The target is a histidine kinase domain-containing protein from Streptomyces klenkii.

Target sequence: MLARLRGVERRIAEAASLFRESLAGIDDAEPGRELHATLVADCRAFAERTGILARCVGVTPVPELDAERRRALVAVAREALLNVEKHARAGSVVVSLASLDGGVSMAVADDGLGLAGDPDPAWSSGRGLLAARERLERLGGTLSVVSDEDGGLTVRAWLP

Starting minibinder: SEEERREKIRRLARLLKKMAEMMLIFAIIYLEKLEDAEDEEEREEYIETLIDIFVNFLKNIAEVIIDYLEDMEEEE

Backbone model:
């Protein structure tokens, strides 16, 4: 085990060095940093509280959102994370951000049981997610929930 | 224990797989946009976005692995 981990570390350090060199032109102060930073903090707090591995990833740079839109997406993420904790029996969860059609796409995906493994009517009725969907729809956005092919559940939100 | 370490690695692998799946979805979306683009400015924009997706994918994978290895060193 230790020898394999040392080999992995060396390969990662080499790849990370090359990757960081190519990233030198990417500005960390880009638009959308407040949303991303909030979700990173939420994932960290979630992982510390639950023991579930949690990571927020920026897939593309995203446009800056006003405070109302940021709060709406953060509320969706927090509700989805709560449902992962209560229902998914997951070991990990990823929160992603990407630009799509001039707006922001956010997804919360876990590696748990998905809808087929959770008979809880509260989760399937989605009262928290229903309220979040209505909030997003009032802002011109969308929310969907999908069981993934390989297991787990993805909550996907978009705001213009 | 060795079993605990193996389980941590399996959880990490599932996290990395989920990250890759989420990023690939957008690579496919932007490849389709590139195929449907009507002018050179749109094509260049979508190509730049695809490059961003690839670069960010590598960055995020590396950060997860580095953080995991750093956490293991602190436990020793």

Every structure and every verdict on binding here came from computation rather than experiment.

## Candidate 1: Arg6 and Met23

In the binder's first helix, arginine 6 was changed to glutamate and methionine 23 to lysine. Arg6 had no lasting contact, while Met23 lay against the target's Val59.

The modelled interface deteriorated sharply, and no reliable pose emerged. A charged lysine beside hydrophobic Val59 may have been costly, though the charge reversal at position 6 could have contributed.

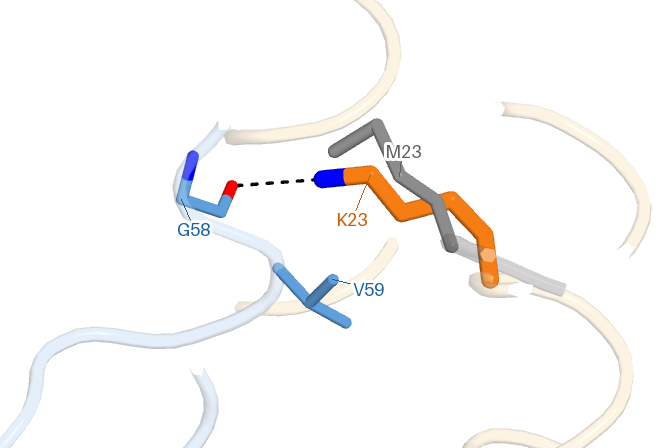
Methionine 23 to lysine beside Gly58 and Val59, with the old side chain gray, the new one orange and target residues blue. Throughout, dashed lines are the polar contacts of just the one model drawn; the text counts only contacts that most of the models share.

## Candidate 2: Arg11 and Lys33

Next came arginine 11 to asparagine and lysine 33 to isoleucine, both in the first helix. Arg11 had hydrogen-bonded to the target backbone at Gly51 and Gly91 and touched Leu53; Lys33 had formed a salt bridge with the target's Asp101.

A large deterioration of the modelled interface followed. Asn11 kept only the Leu53 contact, and Ile33 held nothing steadily. Losing long, positive side chains probably loosened both ends of the helix.

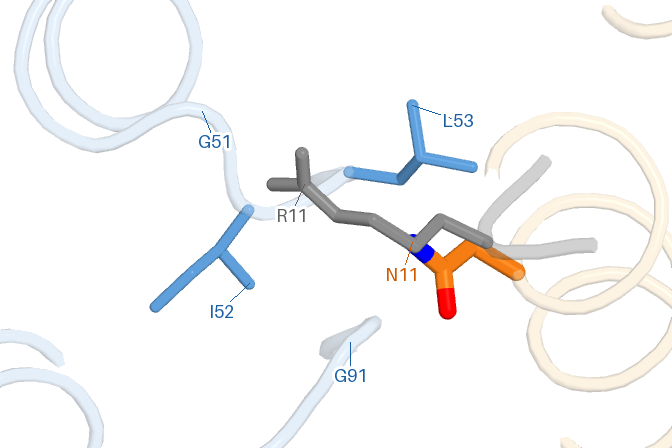
Arginine 11 to asparagine, with the target's Gly51, Leu53 and Gly91.

## Candidate 3: Arg11 and Glu76

This candidate paired arginine 11 to phenylalanine with glutamate 76 to isoleucine. Arg11 had reached the target's Gly51, Leu53 and Gly91, whereas the terminal Glu76 only grazed its Leu2.

The modelled interface deteriorated. Phe11 rested on Gly91, and Ile76 met the target's Arg6. Like asparagine, phenylalanine lost arginine's backbone hydrogen bonds, the likeliest cost.

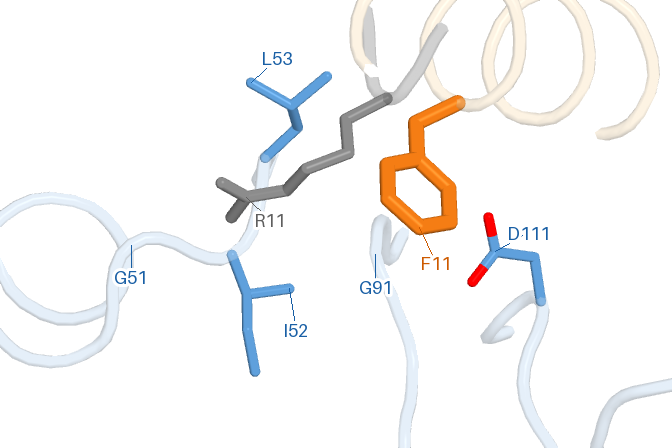
Arginine 11 to phenylalanine, near the target's Gly51, Leu53, Gly91 and Asp111.

## Candidate 4: Arg14 and Ile53

The mutations were arginine 14 to histidine and, in the second helix, isoleucine 53 to serine. Arg14 had a salt bridge to the target's Asp111, and Ile53 covered its Val59 and Thr60.

Here the modelled interface deteriorated severely, leaving no trustworthy pose. Small, polar serine cannot supply isoleucine's hydrophobic packing, which may have mattered, but its effect could not be separated from the histidine's.

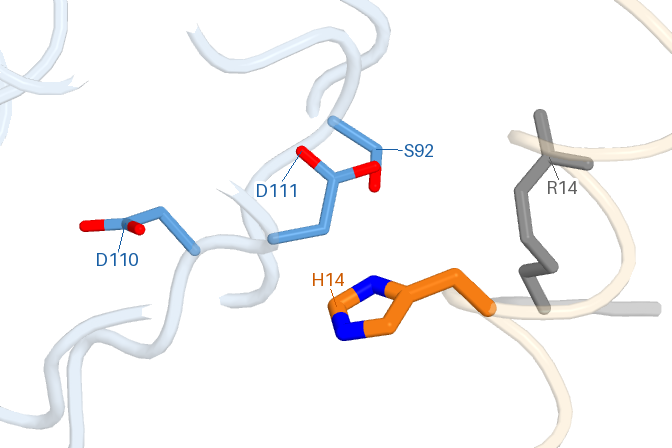
Arginine 14 to histidine, alongside the target's Ser92, Asp110 and Asp111.

## Candidate 5: Met19 and Ile66

Methionine 19 to isoleucine came with isoleucine 66 to arginine. Met19 sat on the target's strand residues Val57 and Val94; Ile66, in the second helix, brushed its Ile12, Ala16 and Arg20.

The modelled interface held steady, and the parent sequence was kept. Ile19 touched the same valines, suggesting that a similarly sized hydrophobic residue sufficed. Arg66 hydrogen-bonded to the target's Ser22 backbone, while the binder's Arg11 lost its bond to Gly91.

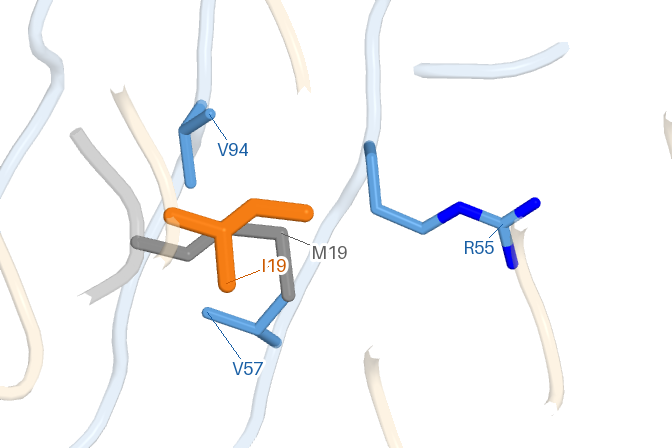
Methionine 19 to isoleucine, with the target's Arg55, Val57 and Val94.

## Candidate 6: Leu15 and Glu63

Leucine 15 became asparagine and glutamate 63 became leucine. From the first helix, Leu15 had packed against the target's Arg55 and Ser92; from the second, Glu63 had paired with Arg55's charge.

The result was a deterioration in the modelled interface. Asn15 hydrogen-bonded to the target's Arg55 and Val93 backbone, and Leu63 leaned on its Arg20 and Leu23. However, the Glu63 salt bridge and both of Arg11's backbone bonds disappeared. The new polar contacts may not have repaid the loss of leucine's hydrophobic fit at position 15.

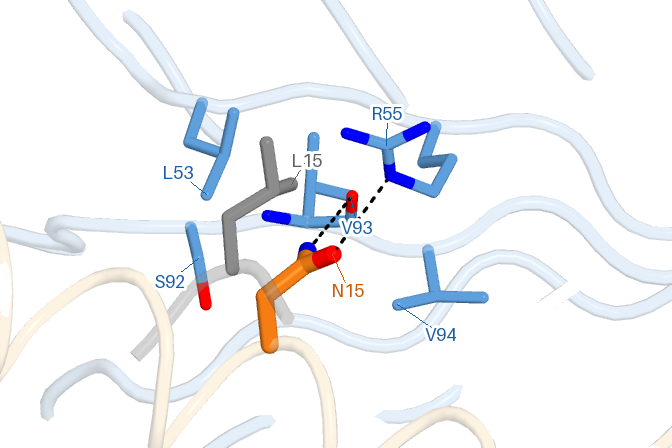
Leucine 15 to asparagine, among the target's Leu53, Arg55, Ser92 and Val93.

## Candidate 7: Glu41

The lone mutation was glutamate 41 to lysine, at a second-helix position with no persistent target contact.

Little changed in the modelled interface, so the parent sequence stayed. Lys41 also made no steady contact, and was presumably too distant for its charge to matter.

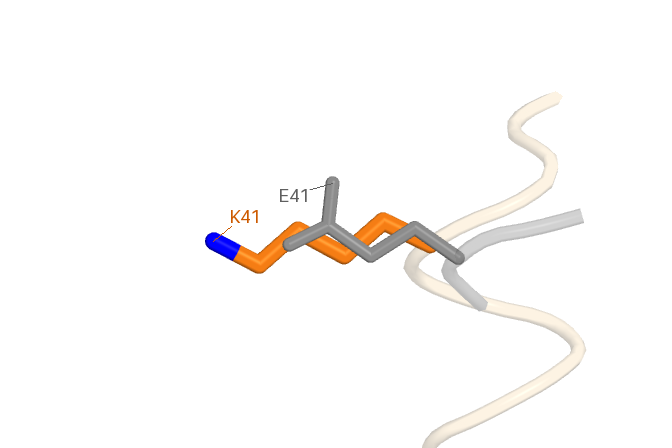
Glutamate 41 to lysine, with no target residue close enough to draw.

## Candidate 8: Met19 and Ala62

Methionine 19 and alanine 62 both became tryptophan. Met19 had rested on the target's Val57 and Val94, while Ala62, in the second helix, had no regular partner.

The modelled interface deteriorated drastically, with no dependable pose. Since isoleucine had been tolerated at position 19, excess bulk was a plausible cause, although either tryptophan could have done the crowding.

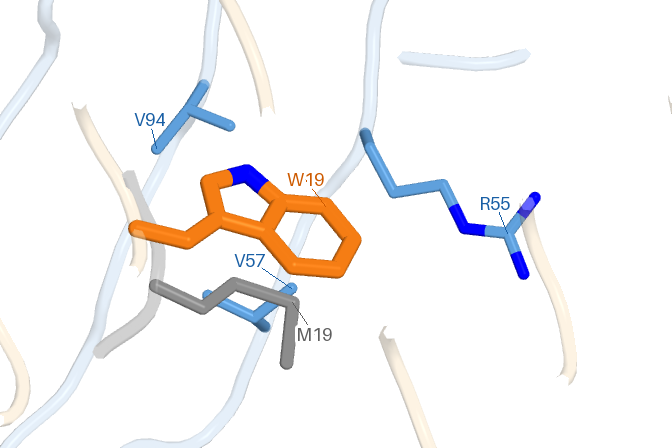
Methionine 19 to tryptophan, beside the target's Arg55, Val57 and Val94.

## Candidate 9: Val64

Valine 64 to alanine trimmed a second-helix side chain that touched the target's Arg55.

This left the modelled interface about level, and the mutation was not kept. Ala64 still reached Arg55, so valine's extra carbons apparently added little.

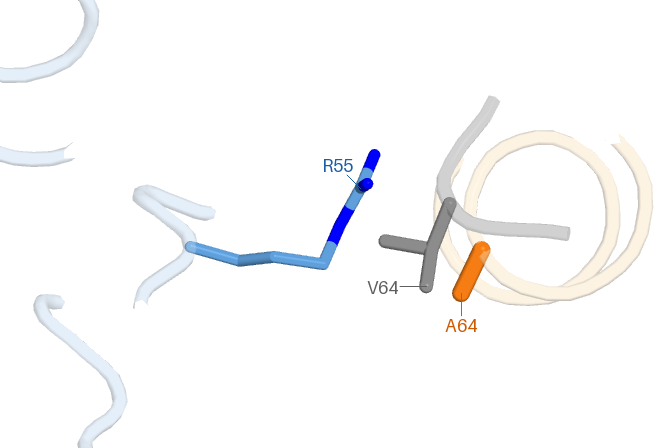
Valine 64 to alanine, next to the target's Arg55.

## Candidate 10: Met23

Methionine 23 to histidine altered the first-helix residue lying on the target's Val59.

The modelled interface improved, and this became the parent sequence. His23 still packed against Val59. Elsewhere, the binder's Thr49 gained contact with the target's Thr60, Ala62 with Phe19, and Asp67 formed a salt bridge with Arg20, though Lys18 left Ala109.

Those gains suggested that the second helix had settled more snugly, but the local contacts did not explain why. Unlike the lysine tried earlier, histidine is usually uncharged, which may better suit a neighbouring valine.

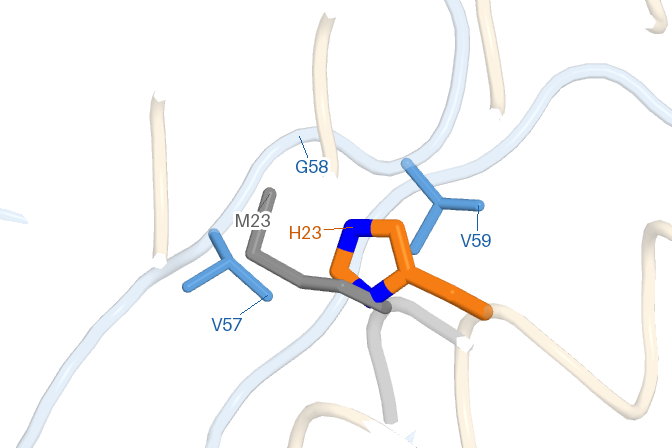
Methionine 23 to histidine, with the target's Val57, Gly58 and Val59.

## Candidate 11: Leu15 and Phe26

The first helix received leucine 15 to arginine and phenylalanine 26 to serine. Leu15 now touched the target's Arg55, Ser92 and Val94, and Phe26 nestled among its Val59, Ala98, Leu100 and Ser105.

Deterioration of the modelled interface was steep, and no convincing pose remained. Serine would leave a largely hydrophobic patch uncovered, while arginine would bring positive charge beside Arg55. Either might have been enough.

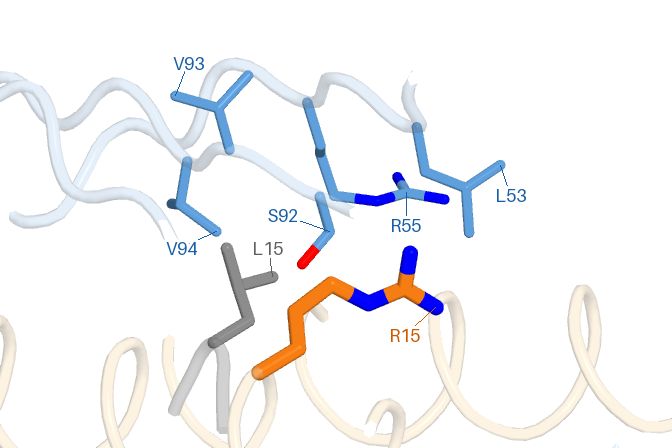
Leucine 15 to arginine, near the target's Leu53, Arg55, Ser92 and Val94.

## Candidate 12: Glu21

Glutamate 21 to glutamine removed a first-helix negative charge that sat close to the target's Asp150.

The modelled interface was essentially unchanged, and the parent sequence stood. Gln21 hydrogen-bonded to Asp150, but replacing the repulsion earned little, perhaps because water already screened it.

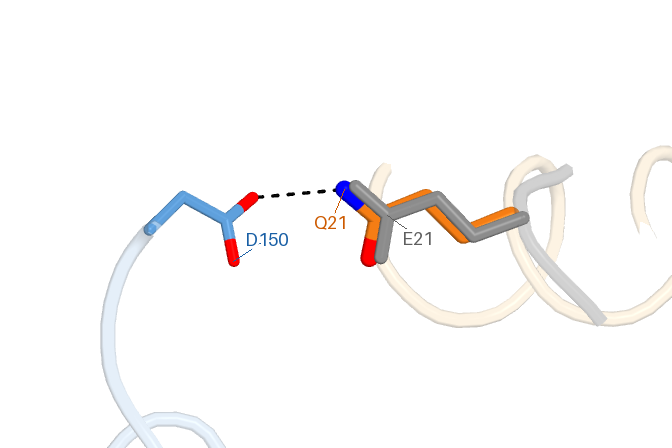
Glutamate 21 to glutamine, beside the target's Asp150.

## Candidate 13: Arg14 and Glu63

Arginine 14 to lysine accompanied glutamate 63 to serine. Arg14 had formed a salt bridge with the target's Asp111; Glu63 had one with Arg55 but also lay near the like-charged Asp27.

With no appreciable shift in the modelled interface, neither mutation was retained. Lys14 merely touched Asp111, and Ser63 hydrogen-bonded to Arg55. Neither salt bridge seemed essential, although relief from Asp27 may have offset their loss.

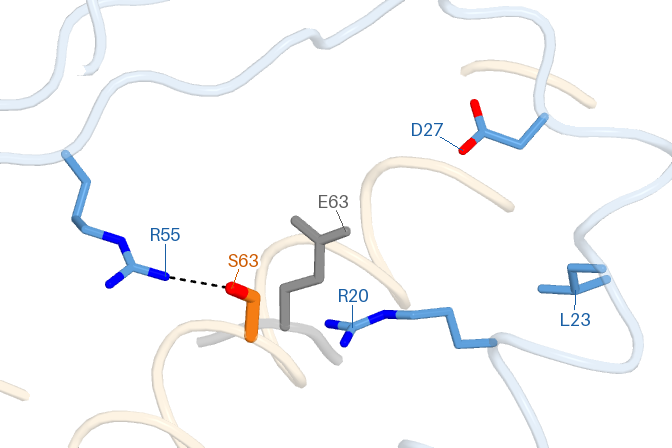
Glutamate 63 to serine, with the target's Arg20, Leu23, Asp27 and Arg55.

## Candidate 14: Met22 and Ile25

Methionine 22 to leucine and isoleucine 25 to tyrosine lay a turn apart in the first helix. Met22 had covered the target's Val94, Ser96, Ala107 and Ala109, while Ile25 scarcely reached its Arg156.

The pair improved the modelled interface, and both joined His23 in the parent sequence. Leu22 kept all of methionine's partners except Ala107, and Tyr25 packed against Arg156. An aromatic ring can lie favorably along arginine, and leucine offers hydrophobic packing with less flexibility than methionine. Both could have helped, but neither was tested alone.

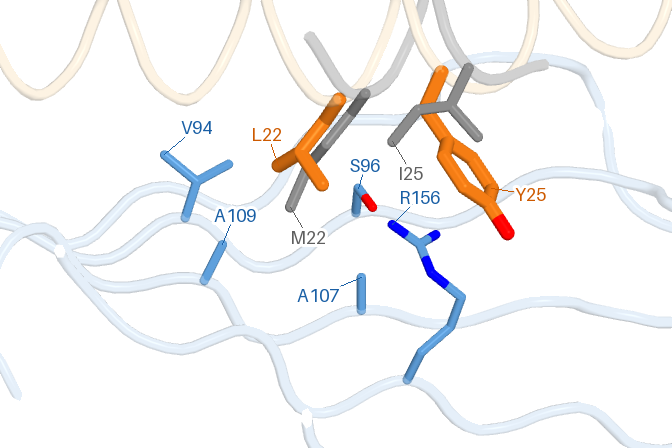
Methionine 22 to leucine and isoleucine 25 to tyrosine, with the target's Val94, Ser96, Ala107, Ala109 and Arg156.

## Candidate 15: Leu22 and Asn56

Leucine 22 was changed to asparagine and asparagine 56 to glutamine. Leu22 had lain on the target's Val94, Ser96 and Ala109; Asn56, in the second helix, had hydrogen-bonded to its Val59 backbone.

This time the modelled interface deteriorated. Asn22 hydrogen-bonded to Ser96 but let go of Val94 and Ala109. Gln56 touched Val59 without the backbone bond, and the binder's Glu63 lost its salt bridge to Arg55. Position 22 probably needed hydrophobic bulk, and glutamine may have been too long for its site.

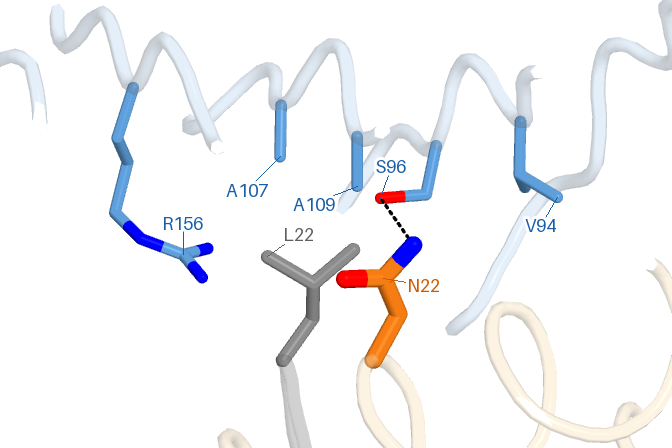
Leucine 22 to asparagine, among the target's Val94, Ser96, Ala107 and Ala109.

## Candidate 16: Ala62 and Glu70

The second helix took alanine 62 to glutamate and glutamate 70 to tyrosine. Ala62 had touched the target's Phe19, and Glu70 had a salt bridge to its Arg20.

The modelled interface neither gained nor lost much, leaving the parent sequence in place. Glu62 took over the pairing with Arg20 and touched the target's Ile12, while Tyr70 hydrogen-bonded to its Glu9. The relocated salt bridge plausibly made this an even trade.

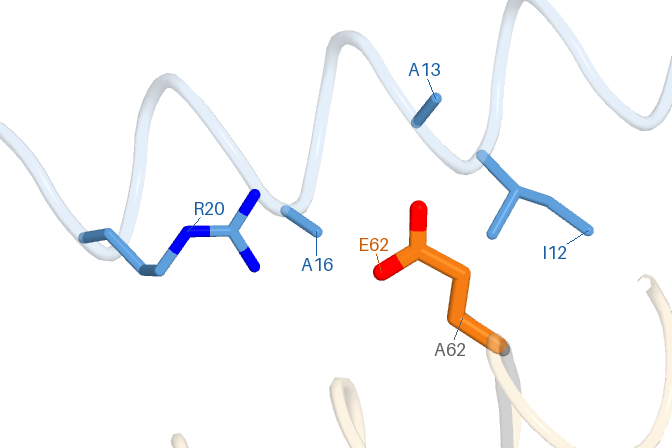
Alanine 62 to glutamate near the target's Ile12, Ala16 and Arg20, with the old binder laid onto the new pose.

## Candidate 17: Lys18 and Asn56

Lysine 18 to tyrosine was combined with asparagine 56 to aspartate. Lys18, in the first helix, had a salt bridge to the target's Asp148 and hydrogen bonds to its Asp110 and Gly151 backbone. Asn56 had bonded to the Val59 backbone.

The modelled interface deteriorated greatly. Tyr18 lay against Asp110 and Asp111, and Asp56 against Val59, but all those polar bonds were gone. The binder's Leu22 and Phe26 also lost Ala109 and Leu100, respectively. Tyrosine lacks the charge suited to this acidic patch, and aspartate lacks asparagine's hydrogen-bond donor, so both probably hurt.

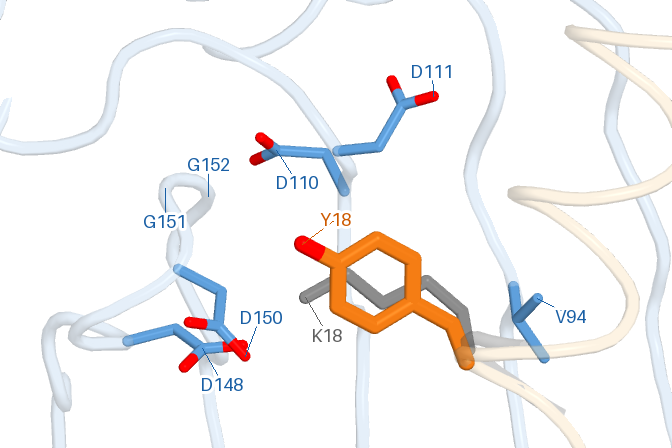
Lysine 18 to tyrosine, with the target's Asp110, Asp111, Asp148 and Gly151.

## The final design

Candidate 14 was best overall, carrying methionine 22 to leucine, methionine 23 to histidine and isoleucine 25 to tyrosine. Its interface was confidently predicted and greatly improved over the start.

Final sequence: SEEERREKIRRLARLLKKMAELHLYFAIIYLEKLEDAEDEEEREEYIETLIDIFVNFLKNIAEVIIDYLEDMEEEE

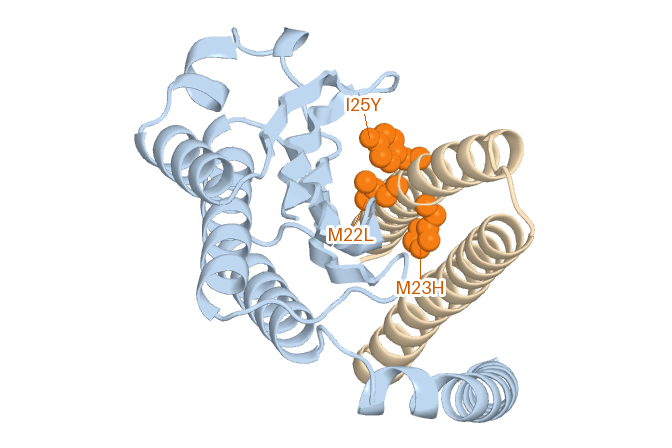
The final complex, with the target pale blue, the binder pale orange and side chains that differ from the start as orange spheres.

## What this target wants

The predictions favored hydrophobic coverage of the target's strands and adjoining loop: medium-sized side chains at binder positions 15, 19 and 22, with Phe26 and Ile53 around the target's Val59. They also favored His23 on that valine and, together with Leu22, Tyr25 against the target's Arg156.

Around this core, they favored keeping the binder's Arg11 and Asn56 for backbone hydrogen bonds, Lys18 for the acidic patch at Asp148, and probably Lys33 opposite Asp101. Binder positions 21, 41 and 64 tolerated the mutations tried.

Designs fared worse in the predictions when they made the hydrophobic positions polar, put lysine at 23, introduced tryptophans at 19 and 62, or gave up those backbone bonds. These warnings came from paired mutations, so individual blame remains an inference.